# Designing a nanobody against an archaeal thioredoxin

Target, an archaeal thioredoxin: MSSELEEIRQKKMQELIKTTSSTQSGGNGFPSAPVVVTDENFEETIKKYPNVVVDCWAPWCGPCRTLSPTIDAMAKDYTGKVVFTKLNTDENINVASKFRIMSIPTLLYFKNGSLVDKTVGALPRPMLESQLKKHLA

Starting nanobody, numbered sequentially along the chain: QWQLVESGGGLVQAGGSLRLSCTASGFTVSDVFNGWYRQTAGNEREWVAFIEKSGAIRYADSVKGRFTISRDNAKNTVYLQMNSLKPEDTAVYYCAAAVEFGYYVQYYWGQGTPVTVSS

Predicted starting complex, target first:
């Protein structure tokens, strides 16, 4: 195992630990910021909450960085309703391949552990919310 | 029509070298993200090396110090120079480009060029 890959894995685990601690400070058990997901915790995460959005991104992707503040804000605003997550597609090839991610950013919308929708691109928040709300009934 | 075509794969002895080429048509390699990925038998594709529009370069730990990614803009070609090859480098190598269309980036992939490193 390469030292860079191992370092990245350890950083991802540390971020998961911090997110779990942050959700406990909220008192309701729901995250108020995006949760980091990986090949290892993806299936557990999408099944743990009734509504999960997965932001598939990469560090070199300009539009992904443009979308990131919108995802952060929505994670806060939808606390208790929707868990937002972030998946680095360079480092999590199994999930990226499973959902055949050919464009980024891509949002995958999960309801009760099943993929129900997706959007491609750094779309304006009203458009993202329109798609999301189709599945919140 | 946008295409990537890999070449330069083949059979090589451990410790040897190969230079893979990826020639683009329909877009300019220096205007986009470029990467090399590989897939060993029975496994998912993994990244090997990439170069951003800015020229920033990253390598996977397993190839760092042995492989070099570069671009030749006159030939619209991305290269992967592979030195000190090991049997575990045996894979099909794919080049990729990621082209920005304003609000998203679209991946384009080549067909792959097989590399076999014998002990």
């Amino acid at each position: 195992m390469s030292s860079e890959l191992e370092e990245i894995r350890q950083k991802k685990m540390q971020e998961l630990i911090k997110t779990t601690s942050s959700t406990q400070s909220g008192g309701n058990g729901f995250p108020s910021a995006p949760v980091v997901v990986t090949d290892e915790n993806f299936e557990e995460t999408i099944k743990k909450y009734p509504n999960v959005v997965v932001d598939c991104w990469a560090p070199w992707c300009g539009p992904c960085r443009t979308l990131s503040p919108t995802i952060d804000a929505m994670a806060k605003d939808y606390t208790g309703k929707v868990v937002f997550t972030k998946l680095n597609t360079d480092e999590n090839i199994n999930v990226a391949s499973k959902f055949r991610i050919m464009s980024i950013p891509t949002l995958l919308y999960f309801k009760n552990g099943s993929l129900v929708d997706k959007t491609v691109g750094a779309l304006p928040r009203p458009m993202l919310e329109s798609q999301l709300k189709k599945h919140l009934a | 029509q946008w295409q990537l075509v890999e070449s330069g794969g083949g059979l090589v002895q451990a410790g040897g070298s190969l230079r893979l080429s990826c020639t683009a048509s329909g877009f300019t390699v220096s205007d986009v993200f470029n990467g090399w990925y590989r897939q060993t038998a029975g496994n998912e594709r993994e990244w090997v090396a990439f170069i951003e529009k800015s020229g920033a370069i990253r390598y996977a730990d397993s190839v760092k110090g042995r492989f070099t990614i570069s671009r030749d803009n006159a030939k619209n070609t991305v290269y992967l120079q592979m030195n000190s090859l090991k049997p575990e480098d045996t894979a099909v190598y794919y080049c990729a480009a990621a082209v920005e269309f304003g609000y998203y980036v679209q991946y384009y992939w080549g067909q792959g060029t097989p590399v076999t490193v014998s002990s």

The structures and effects on binding described here are computed, so treat them as plausible estimates rather than measurements.

## The CDR3 and CDR2 contacts

What do the binder edits Gly102→Val and Gln106→Ser do together?

Prediction: Predicted affinity falls sharply. In CDR3, Gln106 hydrogen-bonds to target Ser103 and the backbone of target Met102, whereas the shorter serine keeps only the Ser103 bond. Binder position 102 grazes target Pro63 either way, but neighbouring Tyr103 loses its packing against target Gly121, Ala122 and Leu123. Lost reach or a less flexible loop could be responsible.

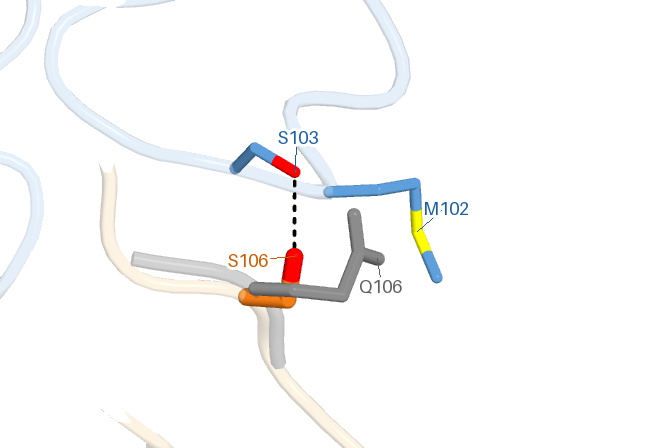
Gln106→Ser beside target Met102 and Ser103, with the old side chain gray, the new one orange and target residues blue. Dashes in these pictures mark polar contacts in a single prediction; only those that persist from model to model count as bonds in the text.

How does Lys53→Thr in CDR2 compare with the starting design?

Prediction: This mutant scores above it and becomes the current lead. Lysine has no lasting contact with the target, while threonine brushes target Trp60, so a compact side chain may fit better beside that ring. The gain comes despite binder Glu52 now lying near the similarly negative target Asp90.

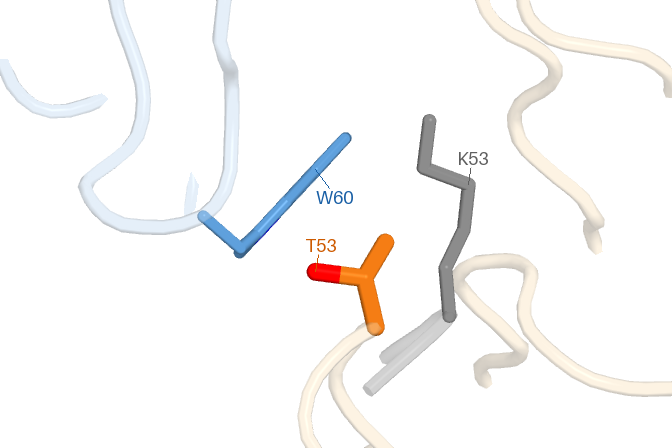
Lys53→Thr beside target Trp60.

What follows from Glu100→Trp with Tyr107→Met, both in CDR3?

Prediction: The mutant scores far below the current lead. In the lead, Glu100 rests against target Pro63, while Tyr107 packs against target Trp60, Met102 and Ile104 and pairs its backbone with that of Met102. The mutant cannot be placed reliably on the target, so its contacts are unknown. Losing such a well-connected ring is a plausible cause, though the bulky tryptophan may contribute.

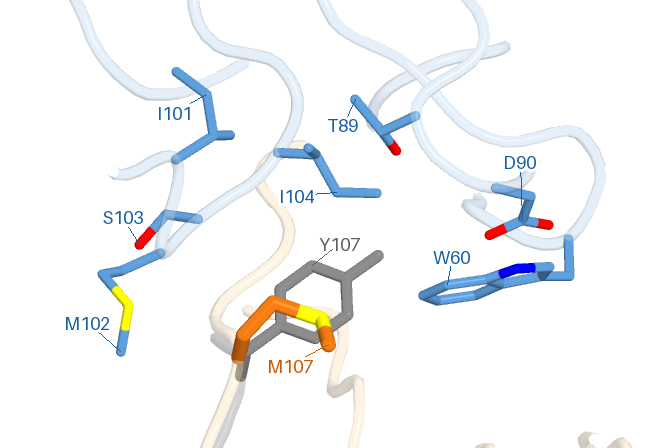
Tyr107→Met overlaid on the earlier design's pose, with target residues including Trp60, Met102 and Ile104.

Where does Phe50→Tyr with Glu100→His leave the design?

Prediction: Expected affinity falls a long way. Histidine keeps the contact with target Pro63, but CDR2 position 50 switches from target Asp90 to Trp60. Binder Arg58 loses its salt bridge to target Asp90, and binder Trp47 leaves target Ile93. These losses may outweigh any relief from binder Glu52 moving away from Asp90.

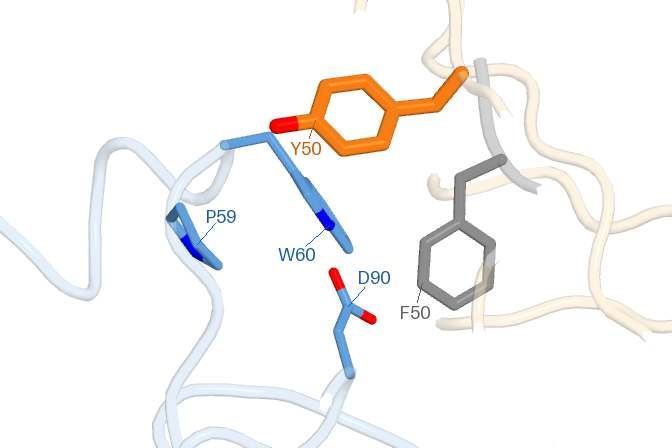
Phe50→Tyr with target Pro59, Trp60 and Asp90.

What happens with Val32→Thr in CDR1 and Tyr103→Thr in CDR3?

Prediction: Predicted affinity rises, and both edits join the current lead. Thr103 keeps tyrosine's backbone hydrogen bond to target Ala122 and its packing against Gly121, while trading packing against Leu123 for Ala122. A small branched side chain may sit more snugly along this stretch. Binder position 32 has no stable contact before or after, but an indirect contribution remains possible.

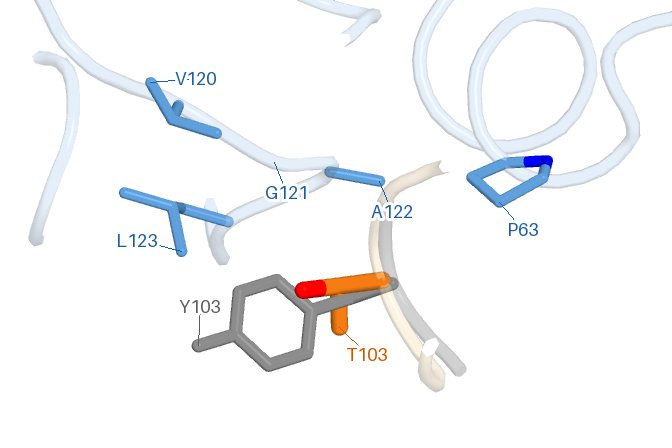
Tyr103→Thr with target Pro63 and the stretch from Val120 to Leu123.

## Around target Trp60 and Asp90

How does the binder fare with Glu52→Asp and Tyr107→Asp?

Prediction: It scores far below the current lead. Glu52 and Tyr107 both lie against target Trp60 in the lead, and the mutant has no dependable binding arrangement. Aspartate at 107 would put a small, charged group among hydrophobic side chains, which is probably costly, although shortening residue 52 may matter too.

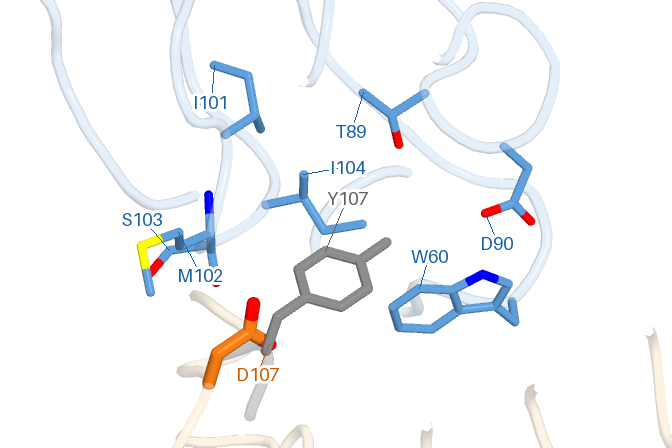
Tyr107→Asp with target residues including Trp60, Asp90, Met102 and Ile104.

What is the effect of Phe33→Tyr alone, in CDR1?

Prediction: Modelled affinity falls steeply. Tyrosine retains phenylalanine's packing against target Trp60 and even adds a hydrogen bond to its backbone. Elsewhere, binder Trp47 loses target Ile93, and binder Glu52 moves away from target Asp90. Accommodating the hydroxyl may disturb the wider fit, so an extra hydrogen bond need not be a net gain.

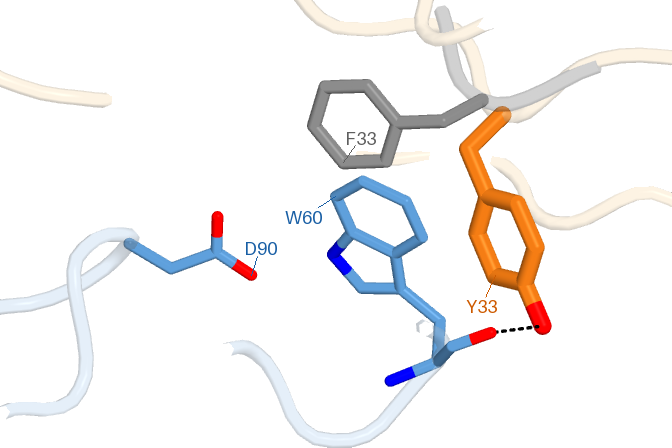
Phe33→Tyr with target Trp60 and Asp90.

What if Phe33→Tyr comes with Thr103→Tyr?

Prediction: This mutant also scores far below the current lead. Tyr33 still meets target Trp60, and Tyr103 keeps its backbone bond while shifting packing from target Ala122 back to Leu123. Binder Tyr37 and Trp47 both lose target Ile93, and at Trp60 binder Phe50 gains contact as Glu52 loses it. Since Tyr33 is costly alone, it could account for much of this result.

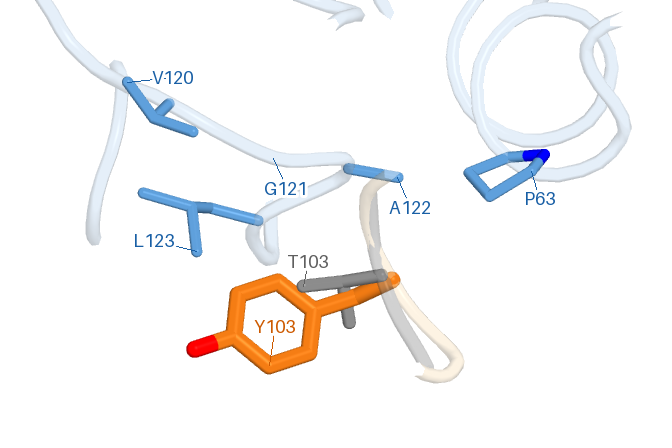
Thr103→Tyr with target residues including Gly121, Ala122 and Leu123.

How do Ala56→Lys and Ile57→Leu in CDR2 affect the design?

Prediction: Computed affinity rises, making this mutant the current lead. Neither position holds a steady contact with the target, before or after. Nearby binder Arg58 gains packing against target Asp90, which suggests a subtle adjustment of the loop, but the contacts do not reveal which edit matters.

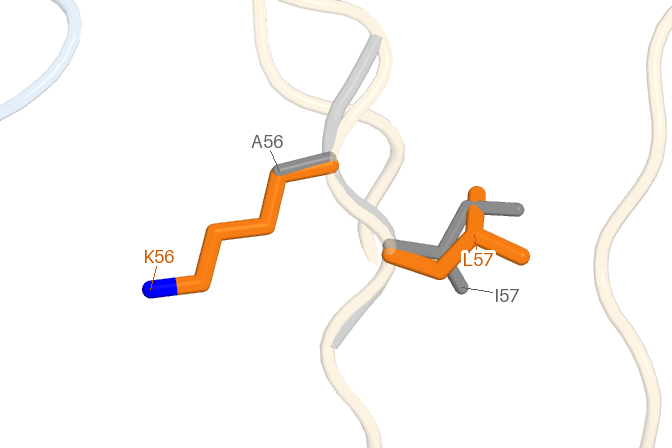
Ala56→Lys and Ile57→Leu, with no target residue near enough to draw.

What comes of pairing Phe33→Trp with Val105→Ile?

Prediction: There is a large fall in predicted affinity. Trp33 stays against target Trp60. Ile105 keeps valine's packing against target Trp60, Cys61 and Ile104 and its backbone bond to Ile104, and also reaches Pro63. Although binder Trp109 gains target Ile93, binder Thr53 loses a hydrogen bond to the Trp60 backbone and Arg58 loses its packing against target Asp90. The added bulk may nudge CDR2 out of place.

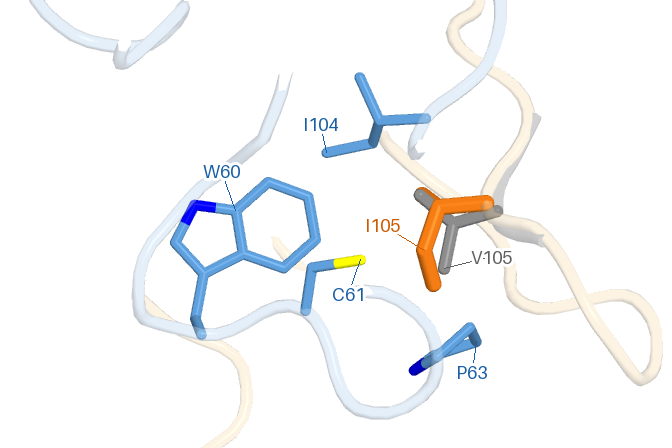
Val105→Ile with target Trp60, Cys61, Pro63 and Ile104.

What does Tyr107→Arg do on its own?

Prediction: The mutant scores far below the current lead. Arginine keeps the contact with target Trp60 and the backbone bond to Met102, and forms a salt bridge with Asp90, but gives up packing against Met102 and Ile104. The nanobody shifts: its Tyr37 leaves target Ile93 for Trp60 and Asp90, and its Phe50 and Glu52 lose their packing. A salt bridge apparently cannot replace the ring's fit in this hydrophobic patch.

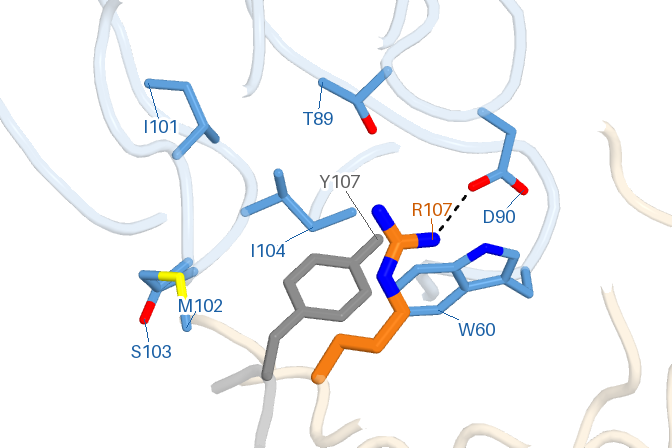
Tyr107→Arg with target residues including Trp60, Asp90, Met102 and Ile104.

## From target Trp60 across to Val120 and Ala122

Which way does predicted affinity move with Phe33→Ile and Tyr104→Leu?

Prediction: It falls sharply. In the current lead, Phe33 lies against target Trp60 and Tyr104 against target Val120, but the mutant's placement is too uncertain to assign contacts. Both replacements are hydrophobic, hinting that a flat aromatic shape matters at one or both sites.

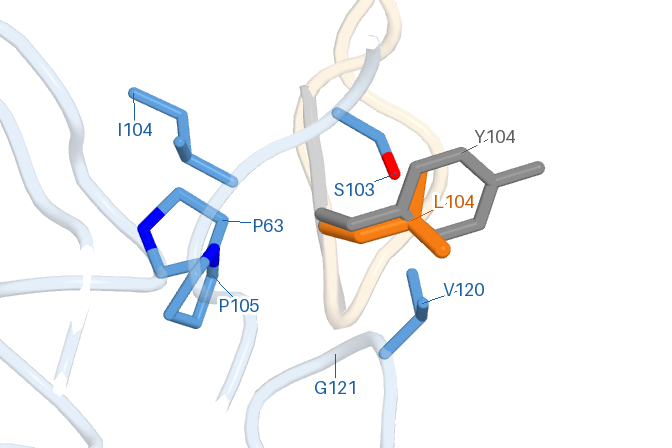
Tyr104→Leu with target residues including Pro105, Val120 and Gly121.

How does Thr53→Arg compare with the current lead?

Prediction: It scores far below. In this lead, Thr53 packs against target Trp60 and hydrogen-bonds to its backbone. Arginine makes no lasting contact, and binder Arg58 also loses its salt bridge to target Glu91. Together with the original lysine, this suggests that long, positive side chains suit the site less well than a short hydroxyl-bearing one.

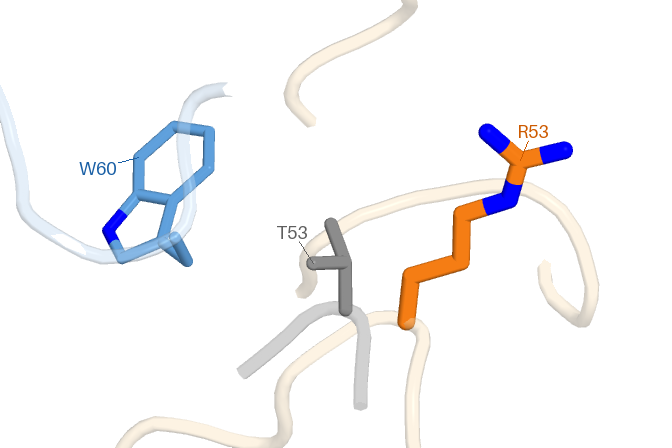
Thr53→Arg beside target Trp60.

What results from Phe33→His with Thr103→Gly?

Prediction: Expected affinity falls heavily. Histidine still touches target Trp60. Glycine keeps the backbone bond to target Ala122 but, lacking a side chain, loses the packing against Gly121 and Ala122. Binder Glu44 also loses target Asn94, and binder Phe50 moves from target Asp90 to Trp60. A more polar ring, a looser loop or both could be the cause.

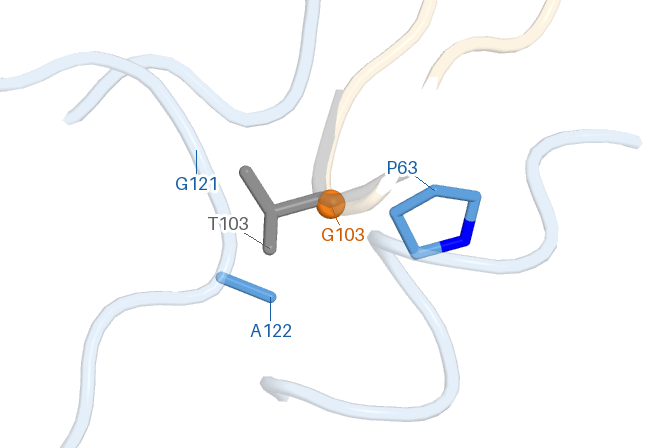
Thr103→Gly with target Pro63, Gly121 and Ala122.

How does a mutant carrying Glu100→Gln and Tyr107→Thr fare?

Prediction: It scores far below the current lead. No trustworthy arrangement emerges, so whether glutamine keeps glutamate's contact with target Pro63 is unknown. Threonine is probably too small to span target Trp60, Met102 and Ile104 as tyrosine does. That reading fits the other edits at 107, though the two effects are not separated here.

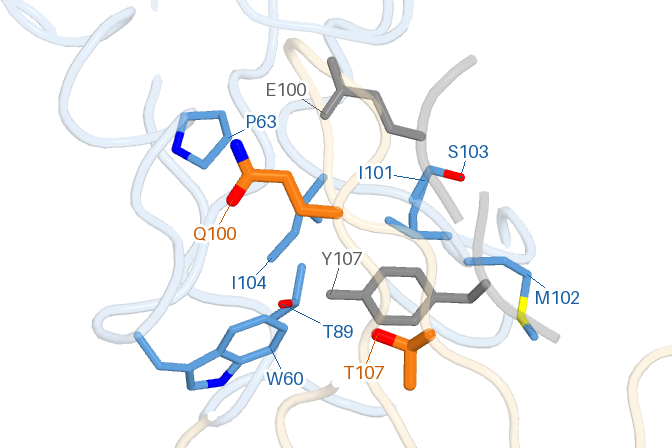
Tyr107→Thr and Glu100→Gln with target residues including Trp60, Pro63, Met102 and Ile104.

## The whole interface

The best design carries Val32→Thr, Lys53→Thr, Ala56→Lys, Ile57→Leu and Tyr103→Thr. It scores far above the starting nanobody, and its interface is predicted with confidence.

Final sequence: QWQLVESGGGLVQAGGSLRLSCTASGFTVSDTFNGWYRQTAGNEREWVAFIETSGKLRYADSVKGRFTISRDNAKNTVYLQMNSLKPEDTAVYYCAAAVEFGTYVQYYWGQGTPVTVSS

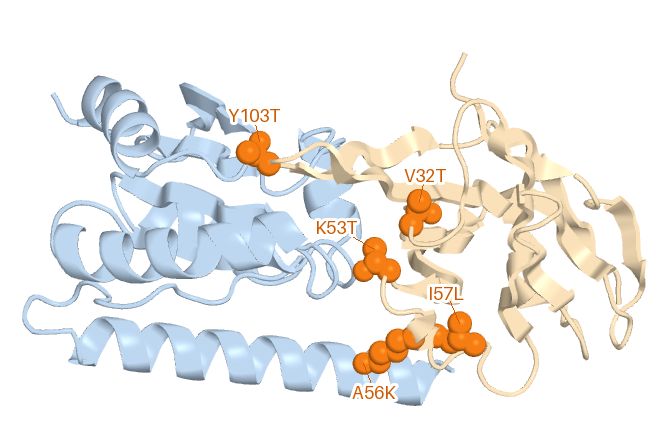
The final complex, with the target pale blue, the binder pale orange and side chains that differ from the start as orange spheres.

The predictions favor a binder that surrounds target Trp60, notably with Phe33, Thr53, Val105 and Tyr107. Single edits give the clearest preferences: phenylalanine over tyrosine at 33, compact threonine over lysine or arginine at 53, and tyrosine over arginine at 107. Every mutant that replaces Phe33 or Tyr107 scores far lower.

They also favor a CDR3 whose backbone at positions 103, 105 and 107 hydrogen-bonds to target Ala122, Ile104 and Met102, respectively. Paired edits point, less firmly, to small branched side chains at 103 and 105, an aromatic ring at 104 and glutamine's reach at 106. Around this core, the favored design keeps binder Arg58 paired with target Asp90 and Glu91, binder Tyr37 against target Ile93, and binder Glu44 bonded to target Asn94.

The predictions disfavor extra bulk around target Trp60, charge at binder position 107, and new hydrogen bonds or salt bridges that come at the expense of existing packing.